The target is a precorrin-2 dehydrogenase/sirohydrochlorin ferrochelatase family protein from Enterococcus.

Target sequence: MYPVLIEISHLQVLVVGGGRIASRKLTELIAAGSRPVVIAPKVSEKIREWADAGLVTLKQRDFCSGDTEAFDMVFIATDQPKVNDAVFSELRPGQLVNDTTVASRGNFMNLALVKKRAGTVGITTFGTDPATAKHWKEKINRLLADD

Starting minibinder: GYTIEELLELLAEASDKDDEEAMSEIYEELADIVDEDDEDKFDPSDEDALKKIQNVVKNGNKQAKQLLAMFFYEAMGDEGAAVLETIKKKVENN

A model of the two together, with the target as the first chain:
């Protein structure tokens, strides 16, 4: 893994899924200046509100083959393994992919963040030591409490 | 209410019975526990929790495995997904 910061406001971003996980991803994406397309047959009320406000483009239907072709960045975030498999199977090597339930299928990850007025600290142990990752987040958050 | 370890055991039991409604209800309880608590009660390195996780990874049906993965994500975000991959590799090597 190569740690980077990516400007995403100009990328075409797809989120496949409409539940809790998709909503969490969309919160961060919208805050980062993205206006994602969401494909899901059922969506949370929050996602509907974002669509009404023009913060996402909602396609309320099942995922279909070819739906990923126009996108630079794809989040696989459904509770249906068959849908997740179908999305993954059509992706090209050059697309940025995050699979929320099969991390080995993704090629990037979001970091745990400590956000402060002056800046942001990203934290990961790459899944090797979850206790340390949690401890670091708590310690850094306390250390920078007034920032 | 049930602990996370008890709910993981119940998930495995519901998986053995192919009880999809029970599995979904168990997931919702797991997700609610970690969603409301800033102080994370989930420690996947705890021996009891890890044993129950490994049982679902090894013996769970496809839906139980999916719900387990969703729970790891709810609890720990992308770091949780990476932790579950590490556990899966250890189960495969044993």
């Amino acid at each position: 893994m190569y740690p980077v910061l990516i400007e995403i406001s100009h990328l075409q971003v797809l989120v496949v899924g409409g539940g809790r996980i998709a909503s969490r991803k969309l919160t961060e994406l919208i805050a980062a200046g993205s206006r994602p397309v969401v494909i899901a047959p059922k969506v949370s009320e929050k996602i509907r509100e974002w669509a009404d406000a023009g913060l996402v483009t909602l396609k309320q239907r099942d995922f279909c083959s070819g739906d990923t072709e126009a996108f630079d960045m794809v989040f696989i975030a459904t509770d249906q393994p068959k849908v997740n498999d179908a999305v993954f199977s059509e992706l090209r090597p050059g697309q940025l992919v995050n699979d929320t339930t099969v991390a080995s299928r993704g090629n990037f990850m979001n970091l745990a963040l400590v956000k402060k007025r002056a800046g942001t600290v990203g934290i990961t142990t790459f899944g090797t030591d979850p206790a340390t990752a949690k401890h670091w987040k708590e310690k850094i958050n306390r250390l920078l409490a007034d920032d | 209410g049930y602990t996370i370890e008890e709910l993981l055991e119940l998930l495995a039991e519901a998986s053995d019975k192919d009880d999809e409604e029970a599995m979904s209800e168990i997931y919702e309880e797991l997700a609610d526990i970690v969603d409301e608590d800033d102080e994370d009660k989930f420690d996947p390195s705890d021996e009891d929790a890890l044993k129950k996780i490994q049982n679902v990874v090894k013996n769970g049906n496809k839906q139980a495995k999916q719900l387990l993965a969703m729970f790891f994500y709810e609890a720990m975000g992308d770091e949780g997904a990476a932790v579950l991959e590490t556990i899966k590799k250890k189960v495969e090597n044993n």

Every structure and every effect described here is computed rather than measured.

Would Q66K count as an affinity-maturing edit? No, it sharply erodes predicted affinity relative to the baseline, the best design so far, which here is the starting binder. The binder's Gln66, on helix 4, lies against the target's Pro81 and Thr101 and hydrogen-bonds to that threonine. With lysine there, the complex cannot be modelled with confidence, so there are no new contacts to read. A long, positively charged side chain may be a poor fit where a neutral amide sits between target residues. We keep the glutamine.

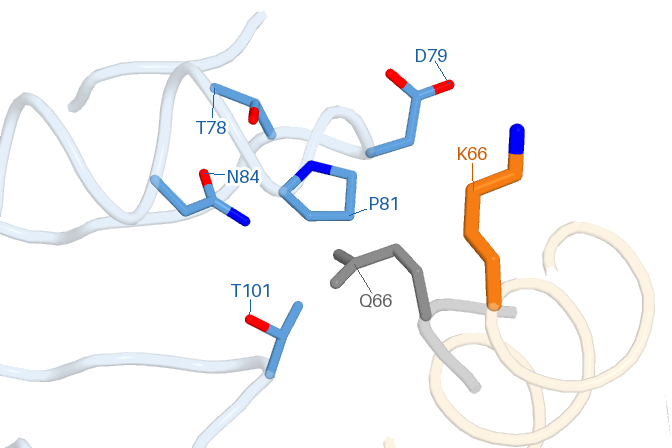
Q66K is shown near the target's Pro81 and Thr101, with the old side chain in gray, the new one in orange and target residues in blue. Each close-up shows one of several predicted models, with close polar atoms joined by dashes; the description keeps to bonds found in a majority of the models.

Is the Q66E/E79F/E85A mutant a better binder than the baseline? No, it is predicted to be far poorer, and again its placement on the target is uncertain. Besides putting a charge at binder position 66, it removes two glutamates from helix 5. Glu85 only grazes the target's Ala103 and Ser104, but Glu79 hydrogen-bonds to the target's Thr124 and Thr125 and to the backbone of Thr125 and Gly127. Phenylalanine can make none of those bonds. That makes it a suspect, though three simultaneous edits leave the blame unassigned.

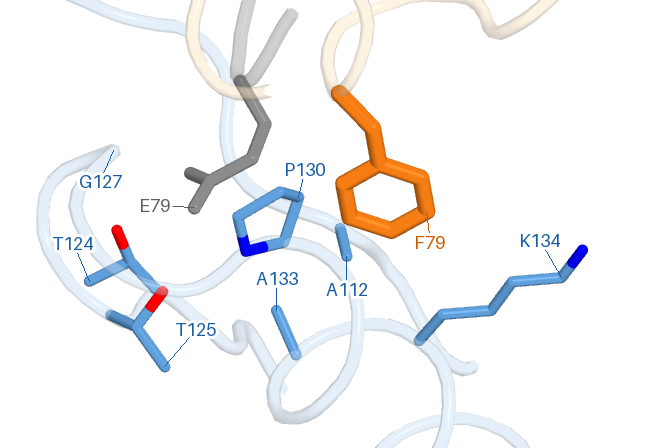
E79F is shown with the target's Thr124, Thr125, Gly127 and Pro130.

Briefly, what does K88Y do to binding? It has no appreciable predicted effect. Binder position 88 is on helix 5, and neither lysine nor tyrosine keeps steady contact with the target from there. An aromatic ring presumably offers little when it has nothing to rest against. Elsewhere, the salt bridge from the binder's Glu74 to the target's Arg24 drops out without evident cost. The baseline stands.

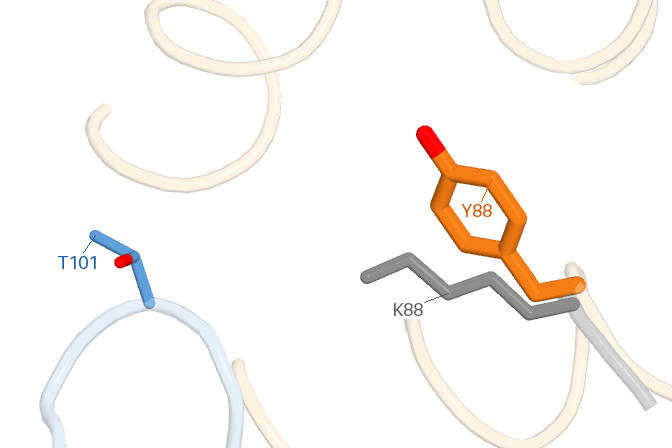
K88Y is shown with the target's Thr101.

Before we order V83Y, should we expect it to hurt binding? No, the prediction is that it helps. The binder's Val83, on helix 5, touches the target's Pro130, and tyrosine keeps the same partner. Aromatic rings often sit well against proline, so a broader contact is a reasonable guess, although no new partner appears to explain the gain. The mutant comes out ahead despite losing the bridge between binder Glu74 and target Arg24. V83Y joins the baseline.

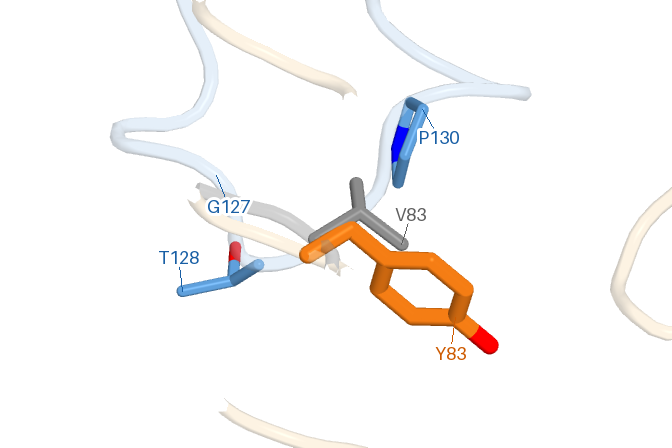
V83Y is shown beside the target's Gly127, Thr128 and Pro130.

Does Q66N/A69K/Y73T mature affinity? No, predicted affinity falls steeply. All three edits lie on the binder's helix 4. The shorter Asn66 still reaches the target's Pro81 and bonds to the backbone of Asp79, but loses Thr101 and the Thr78 backbone. Binder Ala69 nestles against the target's Thr101, whereas lysine only brushes that loop. Binder Tyr73 spans the target's Ile21, Arg24 and Lys25; threonine gives up Lys25 while gaining a bond to the Thr100 backbone. The helix seems to fit less closely overall, though we cannot single out one edit.

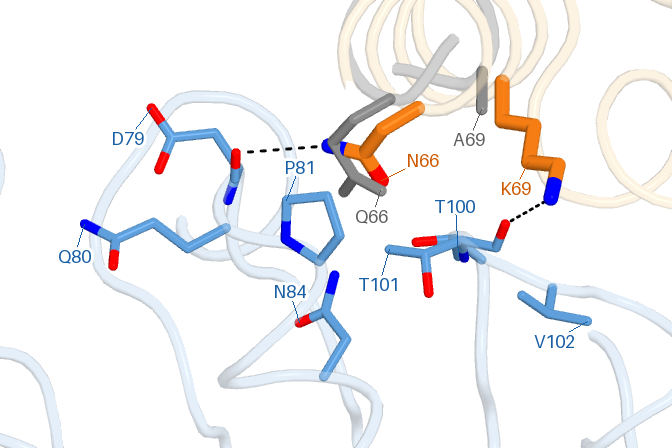
Q66N and A69K are shown with the target's Asp79, Pro81, Thr100, Thr101 and Val102.

Does the T86N mutant bind better than the baseline? No, the two are predicted to be on par. On the binder's helix 5, Thr86 hardly reaches the target's Gly127, while asparagine forms a hydrogen bond to its backbone. An extra bond need not be a net gain, perhaps because both partners must give up bonds to water to make it. Threonine stays.

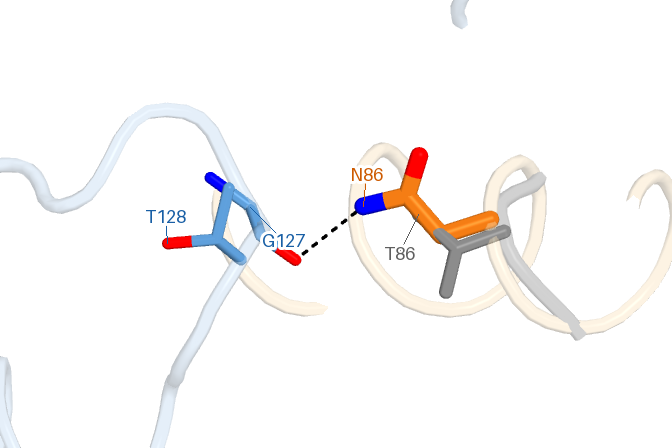
T86N is shown next to the target's Gly127 and Thr128.

What about Q63E/M70K/E79D and binding? It impairs predicted binding severely. On the binder's helix 4, position 63 has no steady partner before or after. Met70 lies against the target's Ile21 and Asp79, and lysine keeps the first while forming a salt bridge with the second. The binder's new Asp79 still bonds to the target's Thr124 and Thr125 and adds the Phe126 backbone.

These local contacts look respectable and do not explain the drop. Farther away, however, salt bridges to the target's Arg20 and Lys134 disappear. A shorter acid at 79 or a charge at 70 might shift the whole binder, but this mutant cannot separate those possibilities.

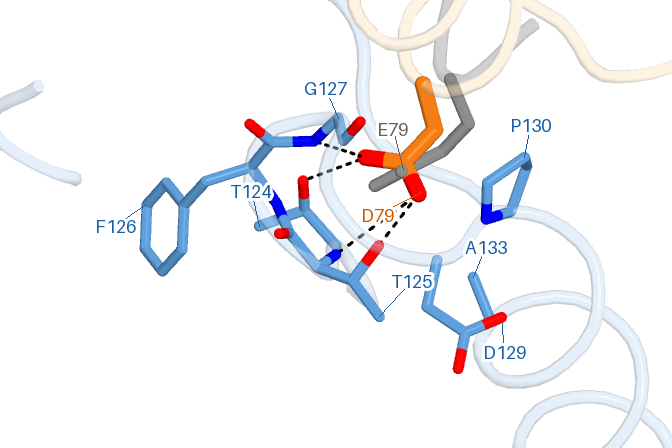
E79D is shown with the target's Thr124, Thr125, Phe126 and Gly127.

If we order E85H, do we risk hurting binding? Yes, predicted binding suffers. In the current baseline, the binder's Glu85 rests against the target's Ala103 and Ser104, hydrogen-bonding to the backbone of the first and to the serine. Histidine makes only glancing contact with Ser104. A flexible carboxylate probably meets these hydrogen-bond donors more easily than a rigid ring does, and the contacts that binder Gln63 and Gln66 pick up apparently fail to compensate. We keep Glu85.

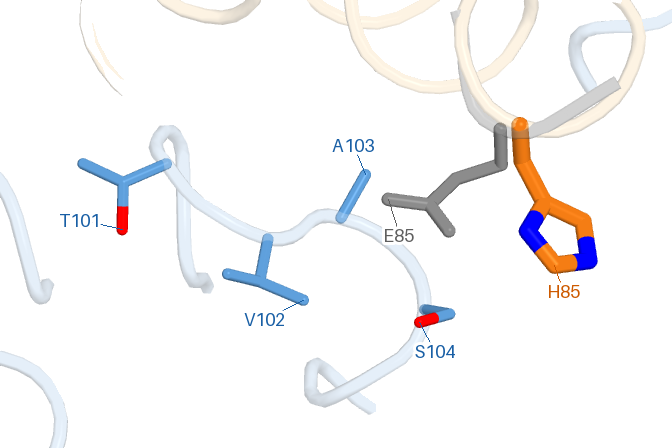
E85H is shown beside the target's Ala103 and Ser104.

Would you call D35Q affinity-maturing? No, predicted affinity stays flat. The binder's Asp35, on helix 2, forms a salt bridge with the target's Arg20, and glutamine replaces it with a hydrogen bond. Binder Asp40 also loses its bridge to the target's Lys134. With other binder acids around Arg20, this particular charge appears dispensable. The baseline is unchanged.

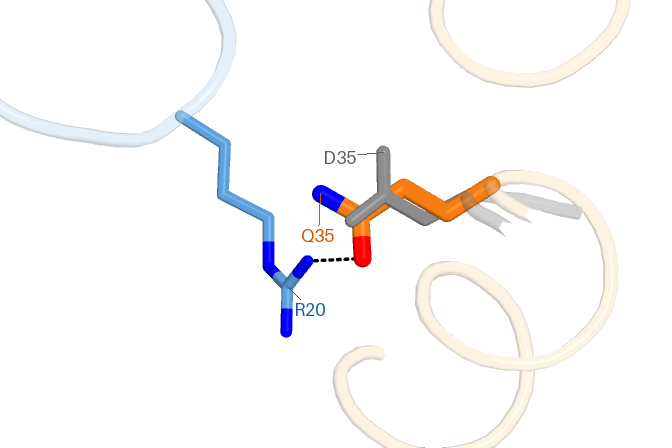
D35Q is shown with the target's Arg20.

Is the A81P mutant a better binder than the baseline? Yes, it is predicted to be the better of the two. The binder's Ala81, early in helix 5, only skims the target's Thr100 and Ala103, whereas proline settles against Thr100. Proline disrupts the middle of a helix but is often tolerated near its beginning, and here its ring may fill a small gap while stiffening the backbone.

Other contacts shift too. Binder Tyr27 and Glu39 now meet the target's Arg20 and Lys134, respectively, while binder Asp35, Gln66 and Tyr73 each lose a polar interaction. A81P is carried forward.

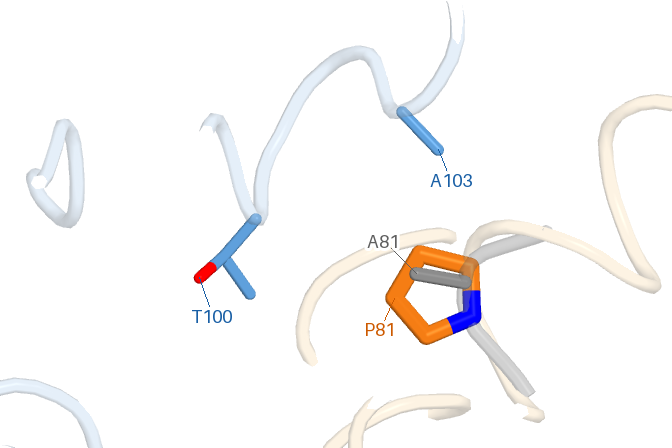
A81P is shown with the target's Thr100 and Ala103.

What does E28Q do for binding? Essentially nothing, by prediction. The binder's Glu28, on helix 2, trades its salt bridge with the target's Arg20 for a hydrogen bond, and binder Glu74 takes up a bridge to the same arginine. As at position 35, the acids around this residue seem able to cover for one another. We keep Glu28.

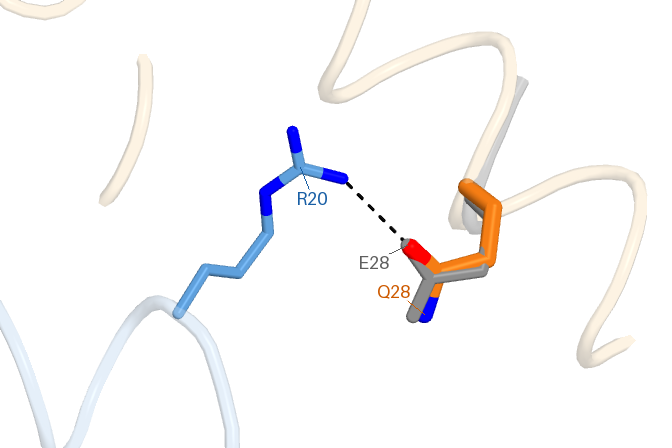
E28Q is shown with the target's Arg20.

Before E79L goes on the order sheet, does it hurt binding? Yes, predicted binding suffers badly. The binder's Glu79 holds the target loop through hydrogen bonds to Thr124, Thr125 and the backbone of Thr125 and Gly127. Leucine loses them all and touches the target's Lys134 instead. The disturbance spreads: binder Gln66 loses its bond to the target's Thr101, and binder Glu28 ends up near the like-charged target Asp79.

Because this edit stands alone, it shows that position 79 matters. The likely reason is that the loop's hydroxyls and backbone need a polar partner that reaches them with suitable geometry. Glutamate stays.

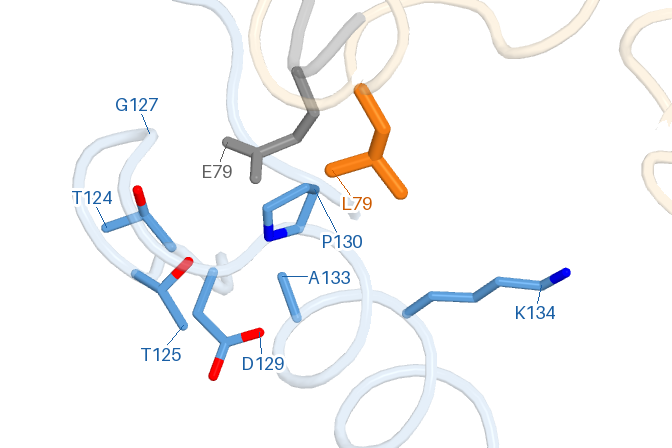
E79L is shown with the target's Thr124, Thr125, Gly127 and Lys134.

Would E85H mature affinity now that the baseline carries Pro81? No, it erodes predicted affinity here as well. Histidine lies against the target's Ser104 but loses the glutamate's hydrogen bond to the Ala103 backbone, and the binder's Pro81 comes away from the target's Thr100. The same result in two backgrounds strengthens the inference that glutamate suits this loop better.

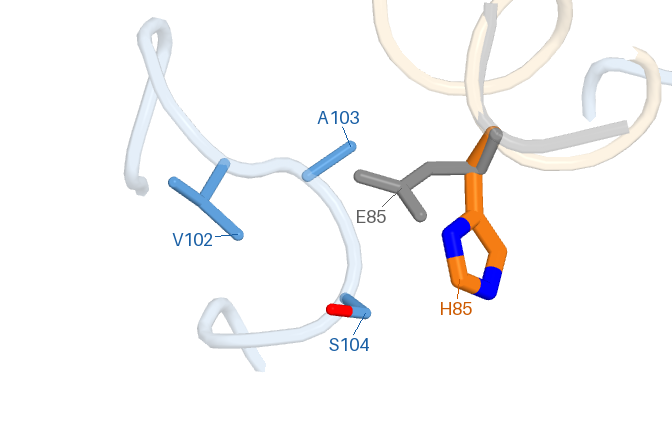
E85H is shown with the target's Val102, Ala103 and Ser104.

Does the A31V/Q66T/A82Y mutant outdo the baseline? Yes, it is the better binder in the prediction. On the binder's helix 2, Val31 makes less contact with the target's Arg20 than alanine does, and the salt bridges to that arginine pass from binder Glu28 and Asp32 to Asp35 and Glu74. On helix 4, Thr66 gives up the glutamine's hydrogen bonds to the target's Asn84, Asp85 and Thr101, but fits against Asp79, Pro81 and Thr101. Next to it, binder Gln63 gains a bond to the backbone of the target's Asp79.

On helix 5, Ala82 touches only the target's Met109, while tyrosine also covers Ala103 and bonds to the Phe108 backbone. That larger footprint is an attractive explanation, but no mutant isolates it. We do learn that the glutamine's hydrogen bonds at 66 are not indispensable. All three edits enter the baseline.

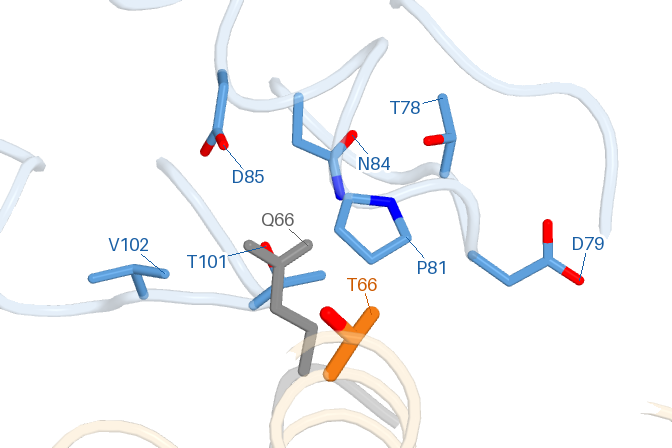
Q66T is shown with the target's Asp79, Pro81, Asn84, Asp85 and Thr101.

Quickly, how does K62F/E79N/P81A affect binding? It greatly impairs it, according to the prediction. On the binder's helix 4, Phe62 keeps contact with the target's Pro81 but cannot form the lysine's salt bridge with Asp85. Binder Asn79 bonds to the target's Gly127 backbone and loses Thr124 and Thr125. Returning binder position 81 to alanine loosens the contact with the target's Thr100. The changes at 79 and 81 agree with what the single edits suggest, though each edit's share is unknown. None is kept.

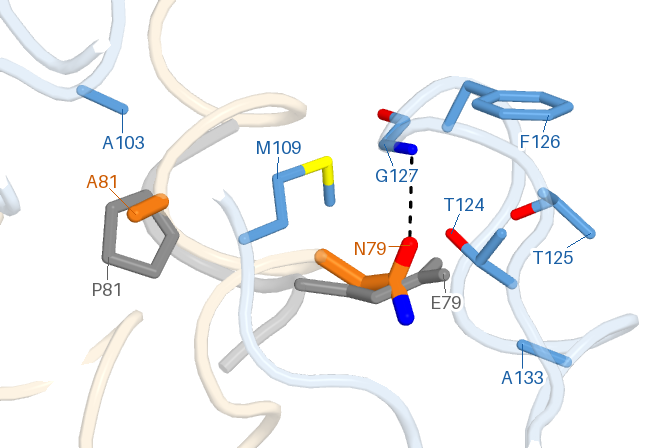
E79N and P81A are shown with the target's Ala103, Thr124, Thr125 and Gly127.

Would ordering Q63L cost us any binding? No, it is predicted to be essentially neutral. The binder's Gln63, on helix 4, touches the target's Pro81 and bonds to the Asp79 backbone. Leucine keeps only the proline contact, while binder Met70 gains contact with the target's Thr101 and binder Glu79 bonds to the Gly127 backbone. Either the lost bond is worth little or these gains offset it. Glutamine stays.

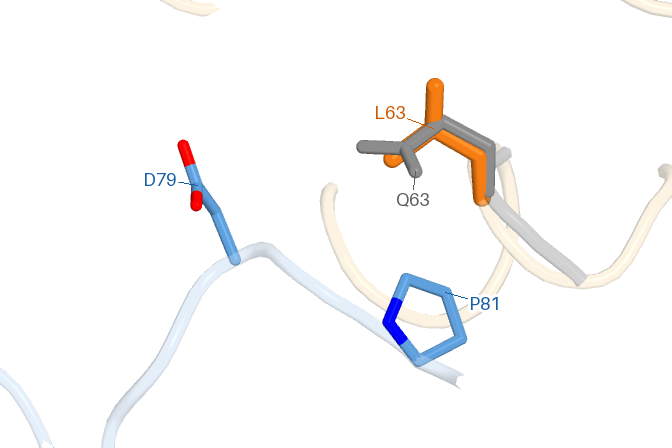
Q63L is shown beside the target's Asp79 and Pro81.

The best design overall carries A31V/Q66T/A81P/A82Y/V83Y. It is predicted to bind far better than the starting binder, with a confidently modelled interface.

Final sequence: GYTIEELLELLAEASDKDDEEAMSEIYEELVDIVDEDDEDKFDPSDEDALKKIQNVVKNGNKQAKTLLAMFFYEAMGDEGPYYLETIKKKVENN

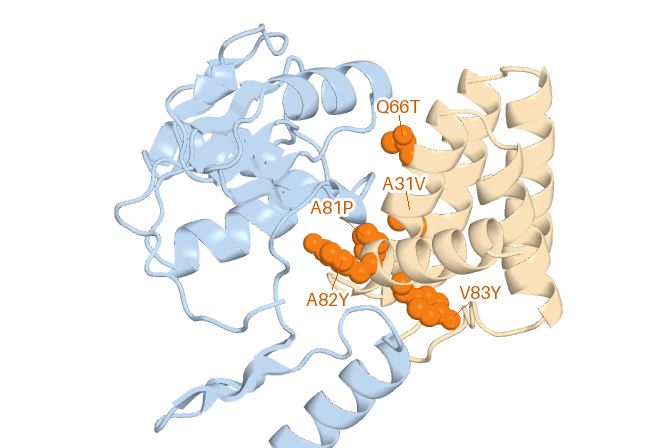
The whole final complex is shown with the target in pale blue, the binder in pale orange and the side chains that differ from the start as orange spheres.

So what does this target want from a binder? The predictions favor an interface carried by helices 4 and 5. On helix 5, they favor glutamate at 79 for the target's loop from Thr124 to Gly127, and glutamate at 85 for Ala103 and Ser104. Between these polar anchors they favor rings: proline at 81 against the target's Thr100, tyrosine at 83 against Pro130 and, less certainly, tyrosine at 82 over Ala103 and Met109.

On helix 4, the favored designs have neutral threonine or glutamine at 66 and small alanine at 69 facing the target's Thr101. Met70 and Tyr73 cover the target's Ile21, and Lys62 pairs with its Asp85, although these three and Ala69 are tested only in combinations. Binder acids, including the unedited Glu74 and Asp78, meet the target's Arg20, Arg24 and Lys25, but the individual charges at 28 and 35 appear optional.

The edits tried at 63, 86 and 88 bring no predicted gain. The predictions argue against lysine at 66, histidine at 85 and leucine at 79, and every mutant that replaces the binder's Glu79, even with a close chemical relative, fares far worse.